# Designing a minibinder for a Paenibacillus DUF2642 protein

The target is a DUF2642 domain-containing protein from Paenibacillus.

Target sequence: MSLWFGYGRLERKVRHLEEKVEELARGIDEVASGVVPNQELRRFLEFKVGTEIVVCTPSAAVRGVLLSVGSGVLQLRETAGARAIIPFAKVTYVQ

Starting binder: HNSPRIYIDIFAIIVDEDGEISVDASVKVDDNGEVEEVGRIDAVMDKNGNASIKITPDPDADYKLSPDDLKSVSKKMKRKLKLFKRILLN

Computed backbone of the complex, before any changes:
């Protein structure tokens, strides 16, 4: 009974989050260039959701628990509680 | 022949538990497909929406950011900070 009611609410929340992630990715990338997906890296990261990793960008290394892998950004939770959002295209290395 | 395109290249966005947003980015110039990093951006927006944007030109870059370029980039970065605050904190 309440399953169909709760399922619809959850589906709307997930869709809303997906829309926000896509909007964020567009706001990050002003120069529209086709991002060539690194499917191996994406699959590795999807497998690592919920674990602590180190993500390197050209400017810094970010350590945290991987929260999500979106179409254009990663999200990490750092030890101090900050949320780091990193464009997938800016990842140079993951440990 | 055409004027080069100046844009912001974002590497990371950090949102702390107090709602402060920090952005790590560079300024890049695309001149007919030839891309050069010409400066770096250290941008912060506090929980109240006050922005602090510091643009440090690269002294070794071939393209030199003019005062008008700096104003334009700062304005664009401020708009991005407002957008990120709306998305990430709501």
């Amino acid at each position: 009974m309440s399953l169909w009611f709760g399922y619809g609410r959850l589906e709307r929340k997930v869709r809303h989050l997906e829309e926000k992630v896509e909007e964020l990715a567009r706001g990050i990338d002003e120069v529209a260039s086709g991002v060539v997906p690194n499917q191996e890296l994406r699959r590795f990261l999807e497998f690592k959701v919920g674990t602590e990793i180190v993500v390197c960008t050209p400017s810094a290394a970010v350590r945290g628990v991987l929260l999500s892998v979106g179409s254009g950004v990663l999200q990490l939770r750092e030890t101090a509680g900050a949320r780091a959002i990193i464009p997938f295209a800016k990842v140079t290395y993951v440990q | 022949h055409n004027s080069p395109r100046i844009y912001i290249d974002i590497f990371a966005i950090i949102v702390d538990e107090d709602g402060e947003i920090s952005v790590d980015a560079s300024v890049k110039v695309d001149d007919n497909g030839e891309v050069e990093e010409v400066g770096r951006i250290d941008a912060v927006m506090d929980k109240n929406g006050n922005a602090s944007i510091k643009i440090t030109p690269d002294p070794d870059a071939d393209y030199k950011l003019s005062p008008d370029d700096l104003k334009s980039v700062s304005k664009k970065m401020k708009r991005k900070l407002k957008l990120f605050k709306r998305i990430l904190l709501n």

All structures and changes in binding described here are computed predictions, not measurements.

## Trial 1

What does Ile8Arg + Ile13Phe do to the binder's first strand?

Prediction: It is expected to hurt badly, so the starting design remains the baseline. Arg8 loses a faint contact with target Ile28. Phe13 keeps the backbone hydrogen bond to target Ile85 but packs against target Ala25 instead of Ile28, which binder Phe84 also loses. Added charge or bulk may disturb this hydrophobic patch.

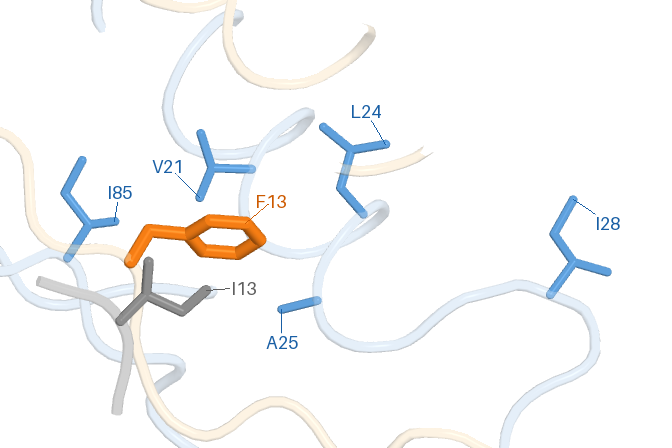
Ile13Phe near target Ala25, Ile28 and Ile85, with the old side chain gray, the new one orange and target residues blue. Dashes in these pictures mark polar contacts in a single prediction; the text counts only contacts that most of the models share.

## Trial 2

How does Arg5Val + Leu88Tyr, in the first strand and the helix, fare?

Prediction: It ranks about level, and the baseline stays. Val5 gives up arginine's contacts with target Glu30 and Val31, suggesting they are dispensable. Tyr88 leaves target Leu24 but retains packing on target Ile85 and the backbone hydrogen bond to target Arg83.

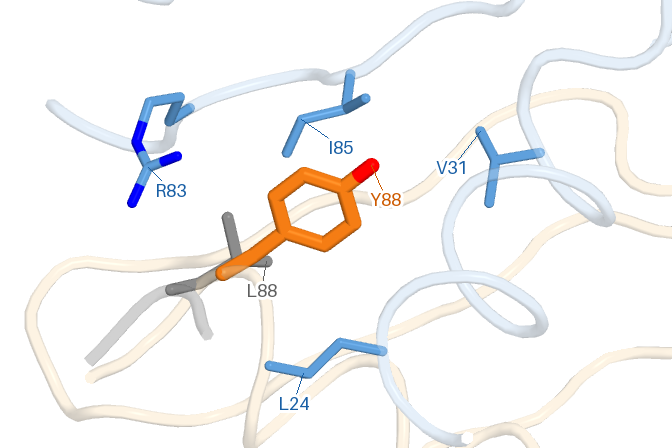
Leu88Tyr with target Leu24, Arg83 and Ile85.

## Trial 3

What follows from Val15Pro + Asp24Glu, in the first and second strands?

Prediction: The calculation strongly disfavors the pair, which is dropped. No reliable bound arrangement emerges. In the baseline, Val15 pairs its backbone with target Arg83, and Asp24 hydrogen-bonds to target Ser59. Proline lacks a backbone NH and could break the strand pairing, although the longer Glu24 may contribute.

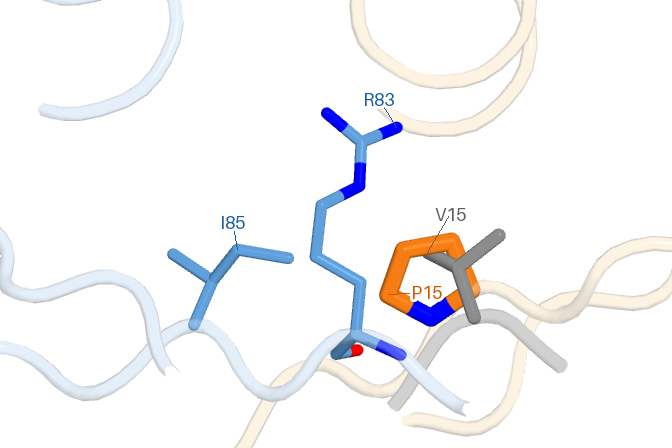
Val15Pro laid onto the baseline pose, beside target Arg83 and Ile85.

## Trial 4

What about Ala12Leu + Arg40Lys, in the first and third strands?

Prediction: This ranks better and becomes the baseline. Ala12 only grazed target Ile85, Ile86 and Pro87, whereas Leu12 packs against target Val62 and Ile86. Neighboring binder Ile13 also gains packing on target Ile85. Neither residue at position 40 holds a target contact, so leucine covering hydrophobic surface is the likelier, though unisolated, cause.

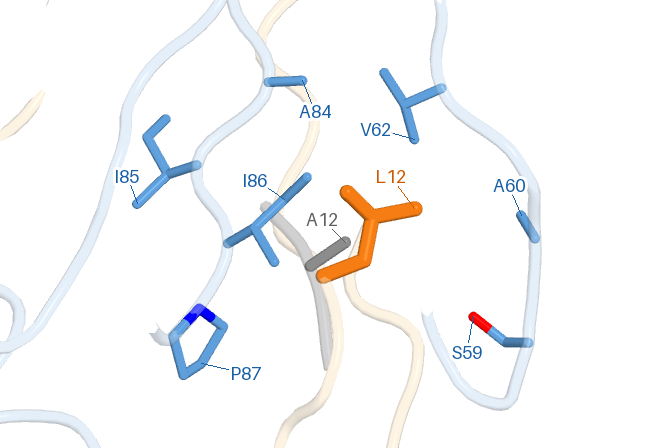
Ala12Leu with target Val62, Ile85, Ile86 and Pro87.

## Trial 5

How do the aromatic swaps Leu12Tyr + Leu83Trp compare?

Prediction: They are expected to hurt, and both leucines stay. Tyr12 keeps target Ile86 but trades Val62 for Ala60. On the helix, Trp83 extends leucine's contact with target Gly27 to Glu23 and Leu24, yet binder Lys80 loses its hydrogen bond to the Gly27 backbone. Either ring may be too bulky for the existing fit.

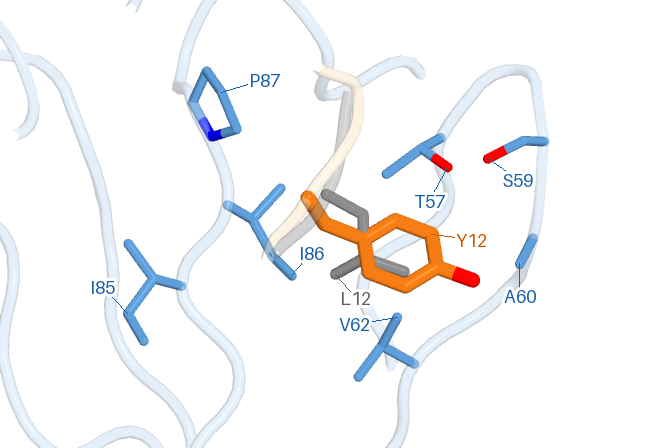
Leu12Tyr with target Ala60, Val62 and Ile86.

## Trial 6

What happens with Ile87Lys + Leu88Val, near the end of the binder's helix?

Prediction: The variant ranks worse and is set aside. Both new residues still touch target Leu24. However, position 87 loses packing on target Glu23 and a backbone hydrogen bond to target Lys20, while position 88 loses target Ile85 and Arg83. Valine may be too short to span the target's helix and strand.

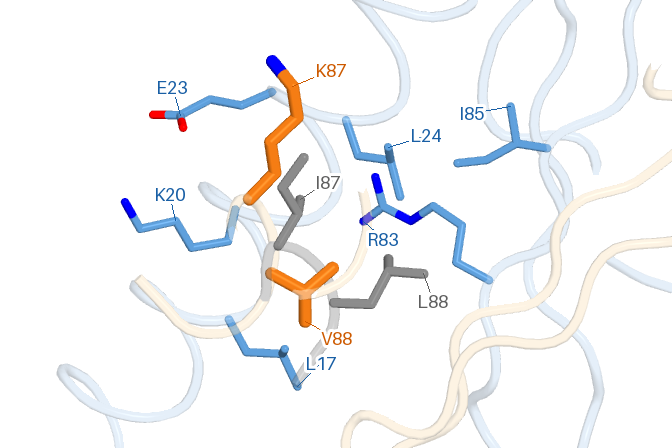
Ile87Lys + Leu88Val with target Lys20, Glu23, Leu24, Arg83 and Ile85.

## Trial 7

What comes of changing a strand and a helix phenylalanine with Phe11Arg + Phe84Tyr?

Prediction: Little change is expected, and the baseline holds. Phe11 packed against target Pro58 and Lys90, while Arg11 merely brushes that area. Tyr84 keeps target Leu24 but loses Ile28. Position 11 apparently does not need an aromatic ring.

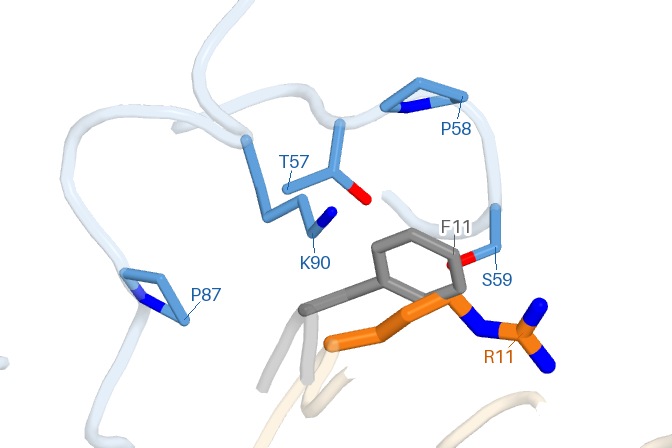
Phe11Arg with target Pro58, Ser59, Pro87 and Lys90.

## Trial 8

How does the conservative pair Asp16Asn + Leu83Met do?

Prediction: The calculation has no real preference, so neither swap is kept. Strand position 16 still only grazes target Ala82, and methionine rests on target Gly27 as leucine did. Binder Arg86 gains a salt bridge to target Glu23, without evident net benefit.

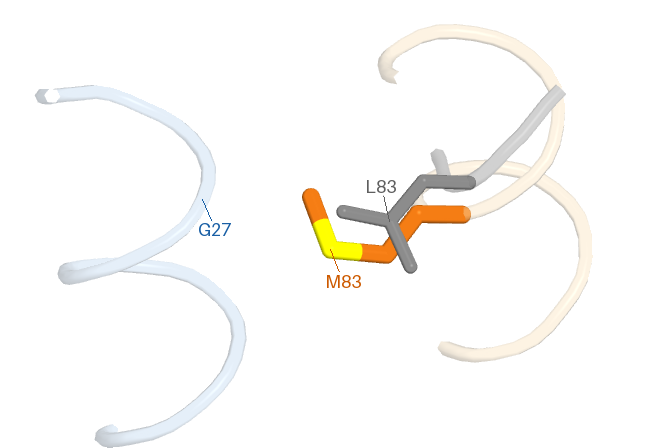
Leu83Met beside target Gly27.

## Trial 9

What is the effect of Asp9His + Glu17Leu, in the first strand and the following loop?

Prediction: It ranks far worse and is discarded. The model cannot place this binder with confidence. Asp9 had formed a salt bridge with target Lys90, and Glu17 had rested on target Gly81. Histidine cannot supply aspartate's negative charge, a plausible cause, but the two swaps cannot be separated.

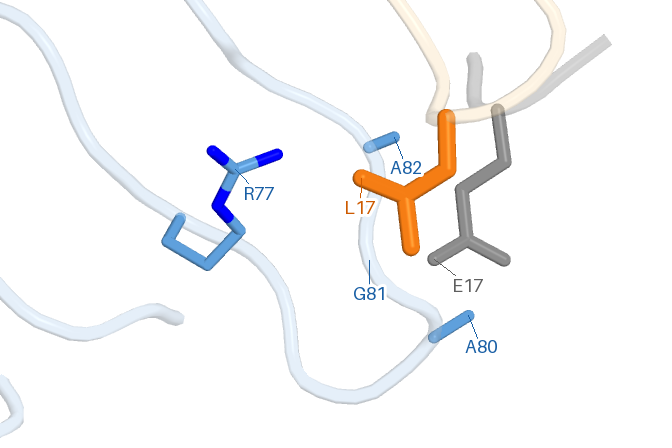
Glu17Leu laid onto the baseline pose, near target Ala80, Gly81 and Ala82.

## Trial 10

What if Ile8Arg + Val15Asp puts two charges into the first strand?

Prediction: The pair is heavily disfavored, leaving the baseline in place. No dependable pose is found. Ile8 had lightly touched target Asp29, and Val15 had paired with the backbone of target Arg83. Aspartate is a poor strand former and may weaken that pairing, but Arg8, shared with Trial 1, is also suspect.

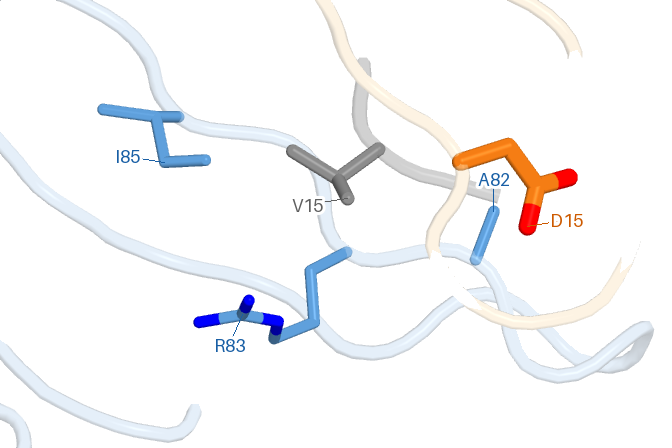
Val15Asp laid onto the baseline pose, near target Ala82, Arg83 and Ile85.

## Trial 11

How does the same strand respond to Ile13Tyr + Ile14Phe?

Prediction: These swaps are expected to hurt greatly and are not kept. Tyr13 preserves the backbone bond to target Ile85 but loses packing on it and on target Ile28. Phe14 reaches beyond target Ala84 to Val62 and Glu78, while the binder shifts and its Leu12 loses Val62. Together with Trial 1, this suggests rings fit poorly at position 13.

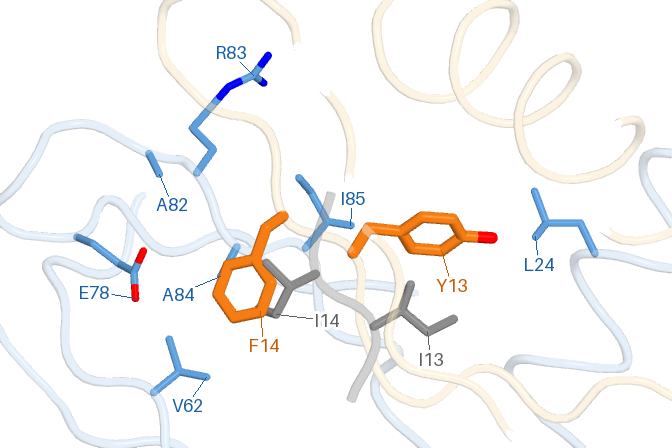
Ile13Tyr + Ile14Phe with target Val62, Glu78, Ala84 and Ile85.

## Trial 12

What do two methionines in the helix, Lys80Met + Leu88Met, bring?

Prediction: The design ranks much worse, and the baseline stands. Met80 cannot make lysine's side-chain hydrogen bond to the backbone of target Gly27. Met88 loses packing on target Leu24 and Ile85 and the hydrogen bond to target Arg83. The helix seems to lose its hold at both sites.

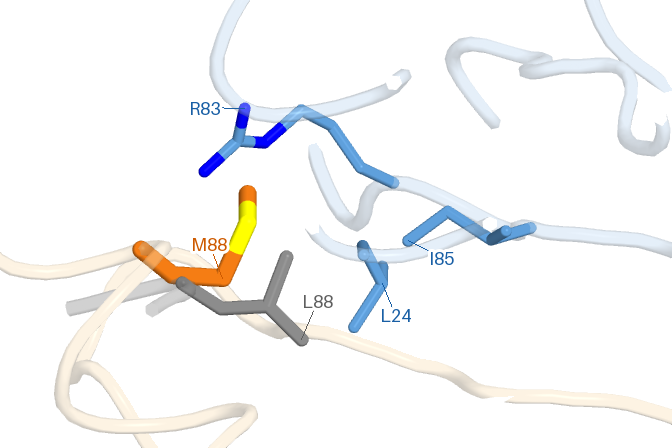
Leu88Met with target Leu24, Arg83 and Ile85.

## Trial 13

Where does Phe11Glu + Glu17Pro, in the first strand and its loop, lead?

Prediction: The calculation favors it, making it the new baseline. Glu11 gives up target Pro58 but still packs against target Lys90, where a negative charge may be welcome, although no salt bridge appears. Pro17 adds target Ala82 to the existing Gly81 contact and may stiffen the loop. Either swap could account for the gain.

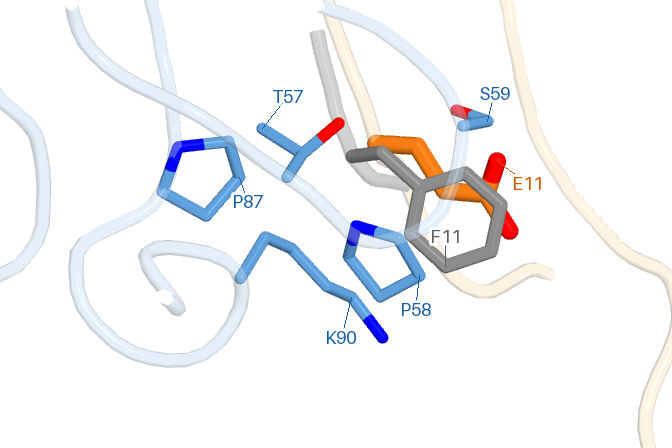
Phe11Glu with target Pro58, Ser59 and Lys90.

## Trial 14

What results from Ile14Thr + Leu83Phe, in the strand and the helix?

Prediction: The pair is disfavored and left behind. Ile14 packed against target Ala84, which the smaller, polar threonine only skims. Phe83 turns a faint contact with target Gly27 into packing on Glu23, Leu24 and Gly27. The lost strand packing may outweigh these additions.

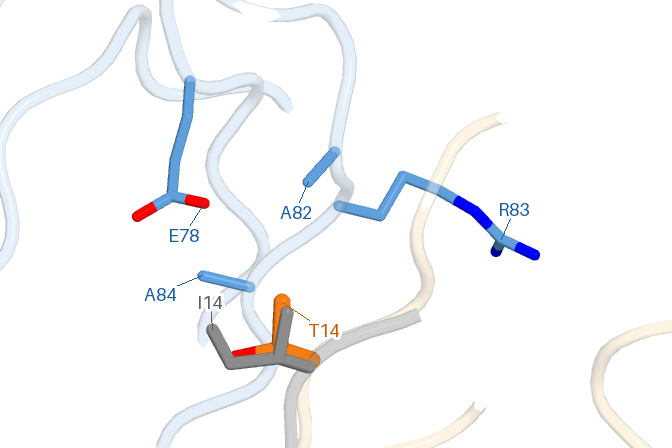
Ile14Thr with target Glu78, Ala82, Arg83 and Ala84.

## Trial 15

How does Asp16Tyr + Lys76Arg, also in the strand and the helix, compare?

Prediction: It ranks about the same, so the baseline stays. Tyr16 packs against target Ala82, which aspartate only brushed. Arg76 forms a salt bridge with target Glu30, where lysine had no lasting contact. The contacts do not explain the lack of improvement.

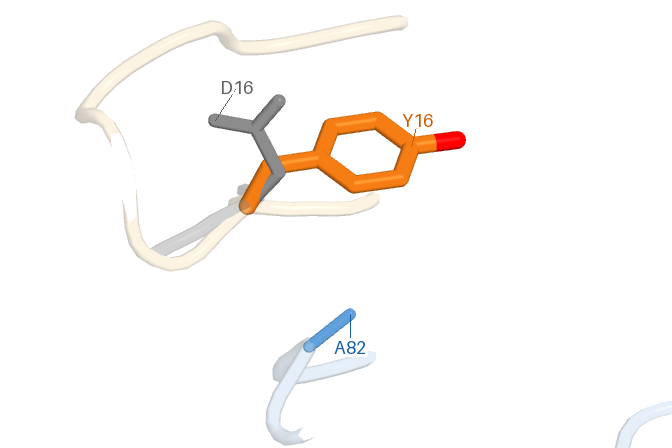
Asp16Tyr beside target Ala82.

## Trial 16

What happens when Lys76Arg + Leu83Phe are combined in the helix?

Prediction: The pair is expected neither to help nor to hurt, and is not adopted. Arg76 makes no steady contact here, so its earlier salt bridge looks unreliable. Phe83 again packs against target Glu23, Leu24 and Gly27. Its apparent tolerance points to Ile14Thr as the likelier cost in Trial 14.

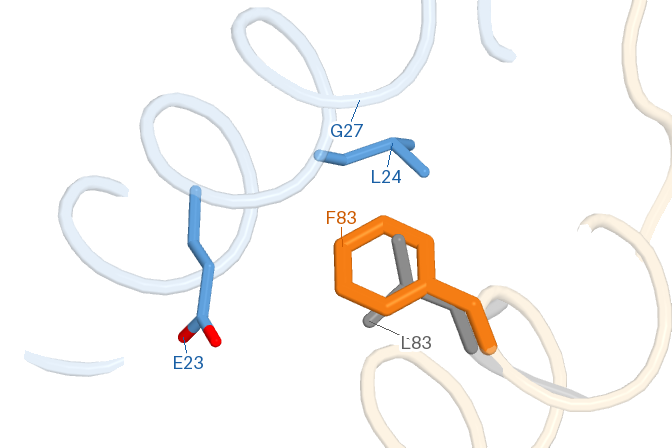
Leu83Phe with target Glu23, Leu24 and Gly27.

## What this target wants

The best design comes from Trial 13 and carries Phe11Glu + Ala12Leu + Glu17Pro + Arg40Lys. It ranks better than the start, with a confidently predicted interface.

Final binder: HNSPRIYIDIELIIVDPDGEISVDASVKVDDNGEVEEVGKIDAVMDKNGNASIKITPDPDADYKLSPDDLKSVSKKMKRKLKLFKRILLN

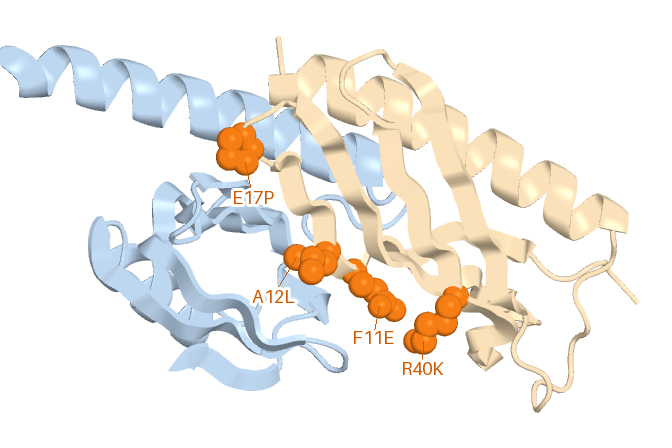
The final complex, with the target pale blue, the binder pale orange and side chains that differ from the start as orange spheres.

The predictions favor a binder strand whose positions 13 and 15 pair with the backbone of target Ile85 and Arg83. Its preferred side chains are branched and hydrophobic: Ile10 and Ile13 against target Ile28, Leu12 against target Val62 and Ile86, and Ile14 against target Ala84. They also favor acidic Asp9 and Glu11 near target Lys90, and Pro17 against target Gly81 and Ala82.

On the binder's helix, the favored arrangement has Phe84, Ile87 and Leu88 around target Leu24, with Leu88 also reaching target Ile85 and Lys80 donating a hydrogen bond to target Gly27. Extra contacts from binder positions 16, 76 and 83 bring no predicted gain.

Since the swaps came in pairs, individual cautions are inferences. The predictions argue against arginine at binder position 8, losing the acid at 9, rings at 12 or 13, threonine at 14, proline or aspartate at 15, and valine or methionine at 88.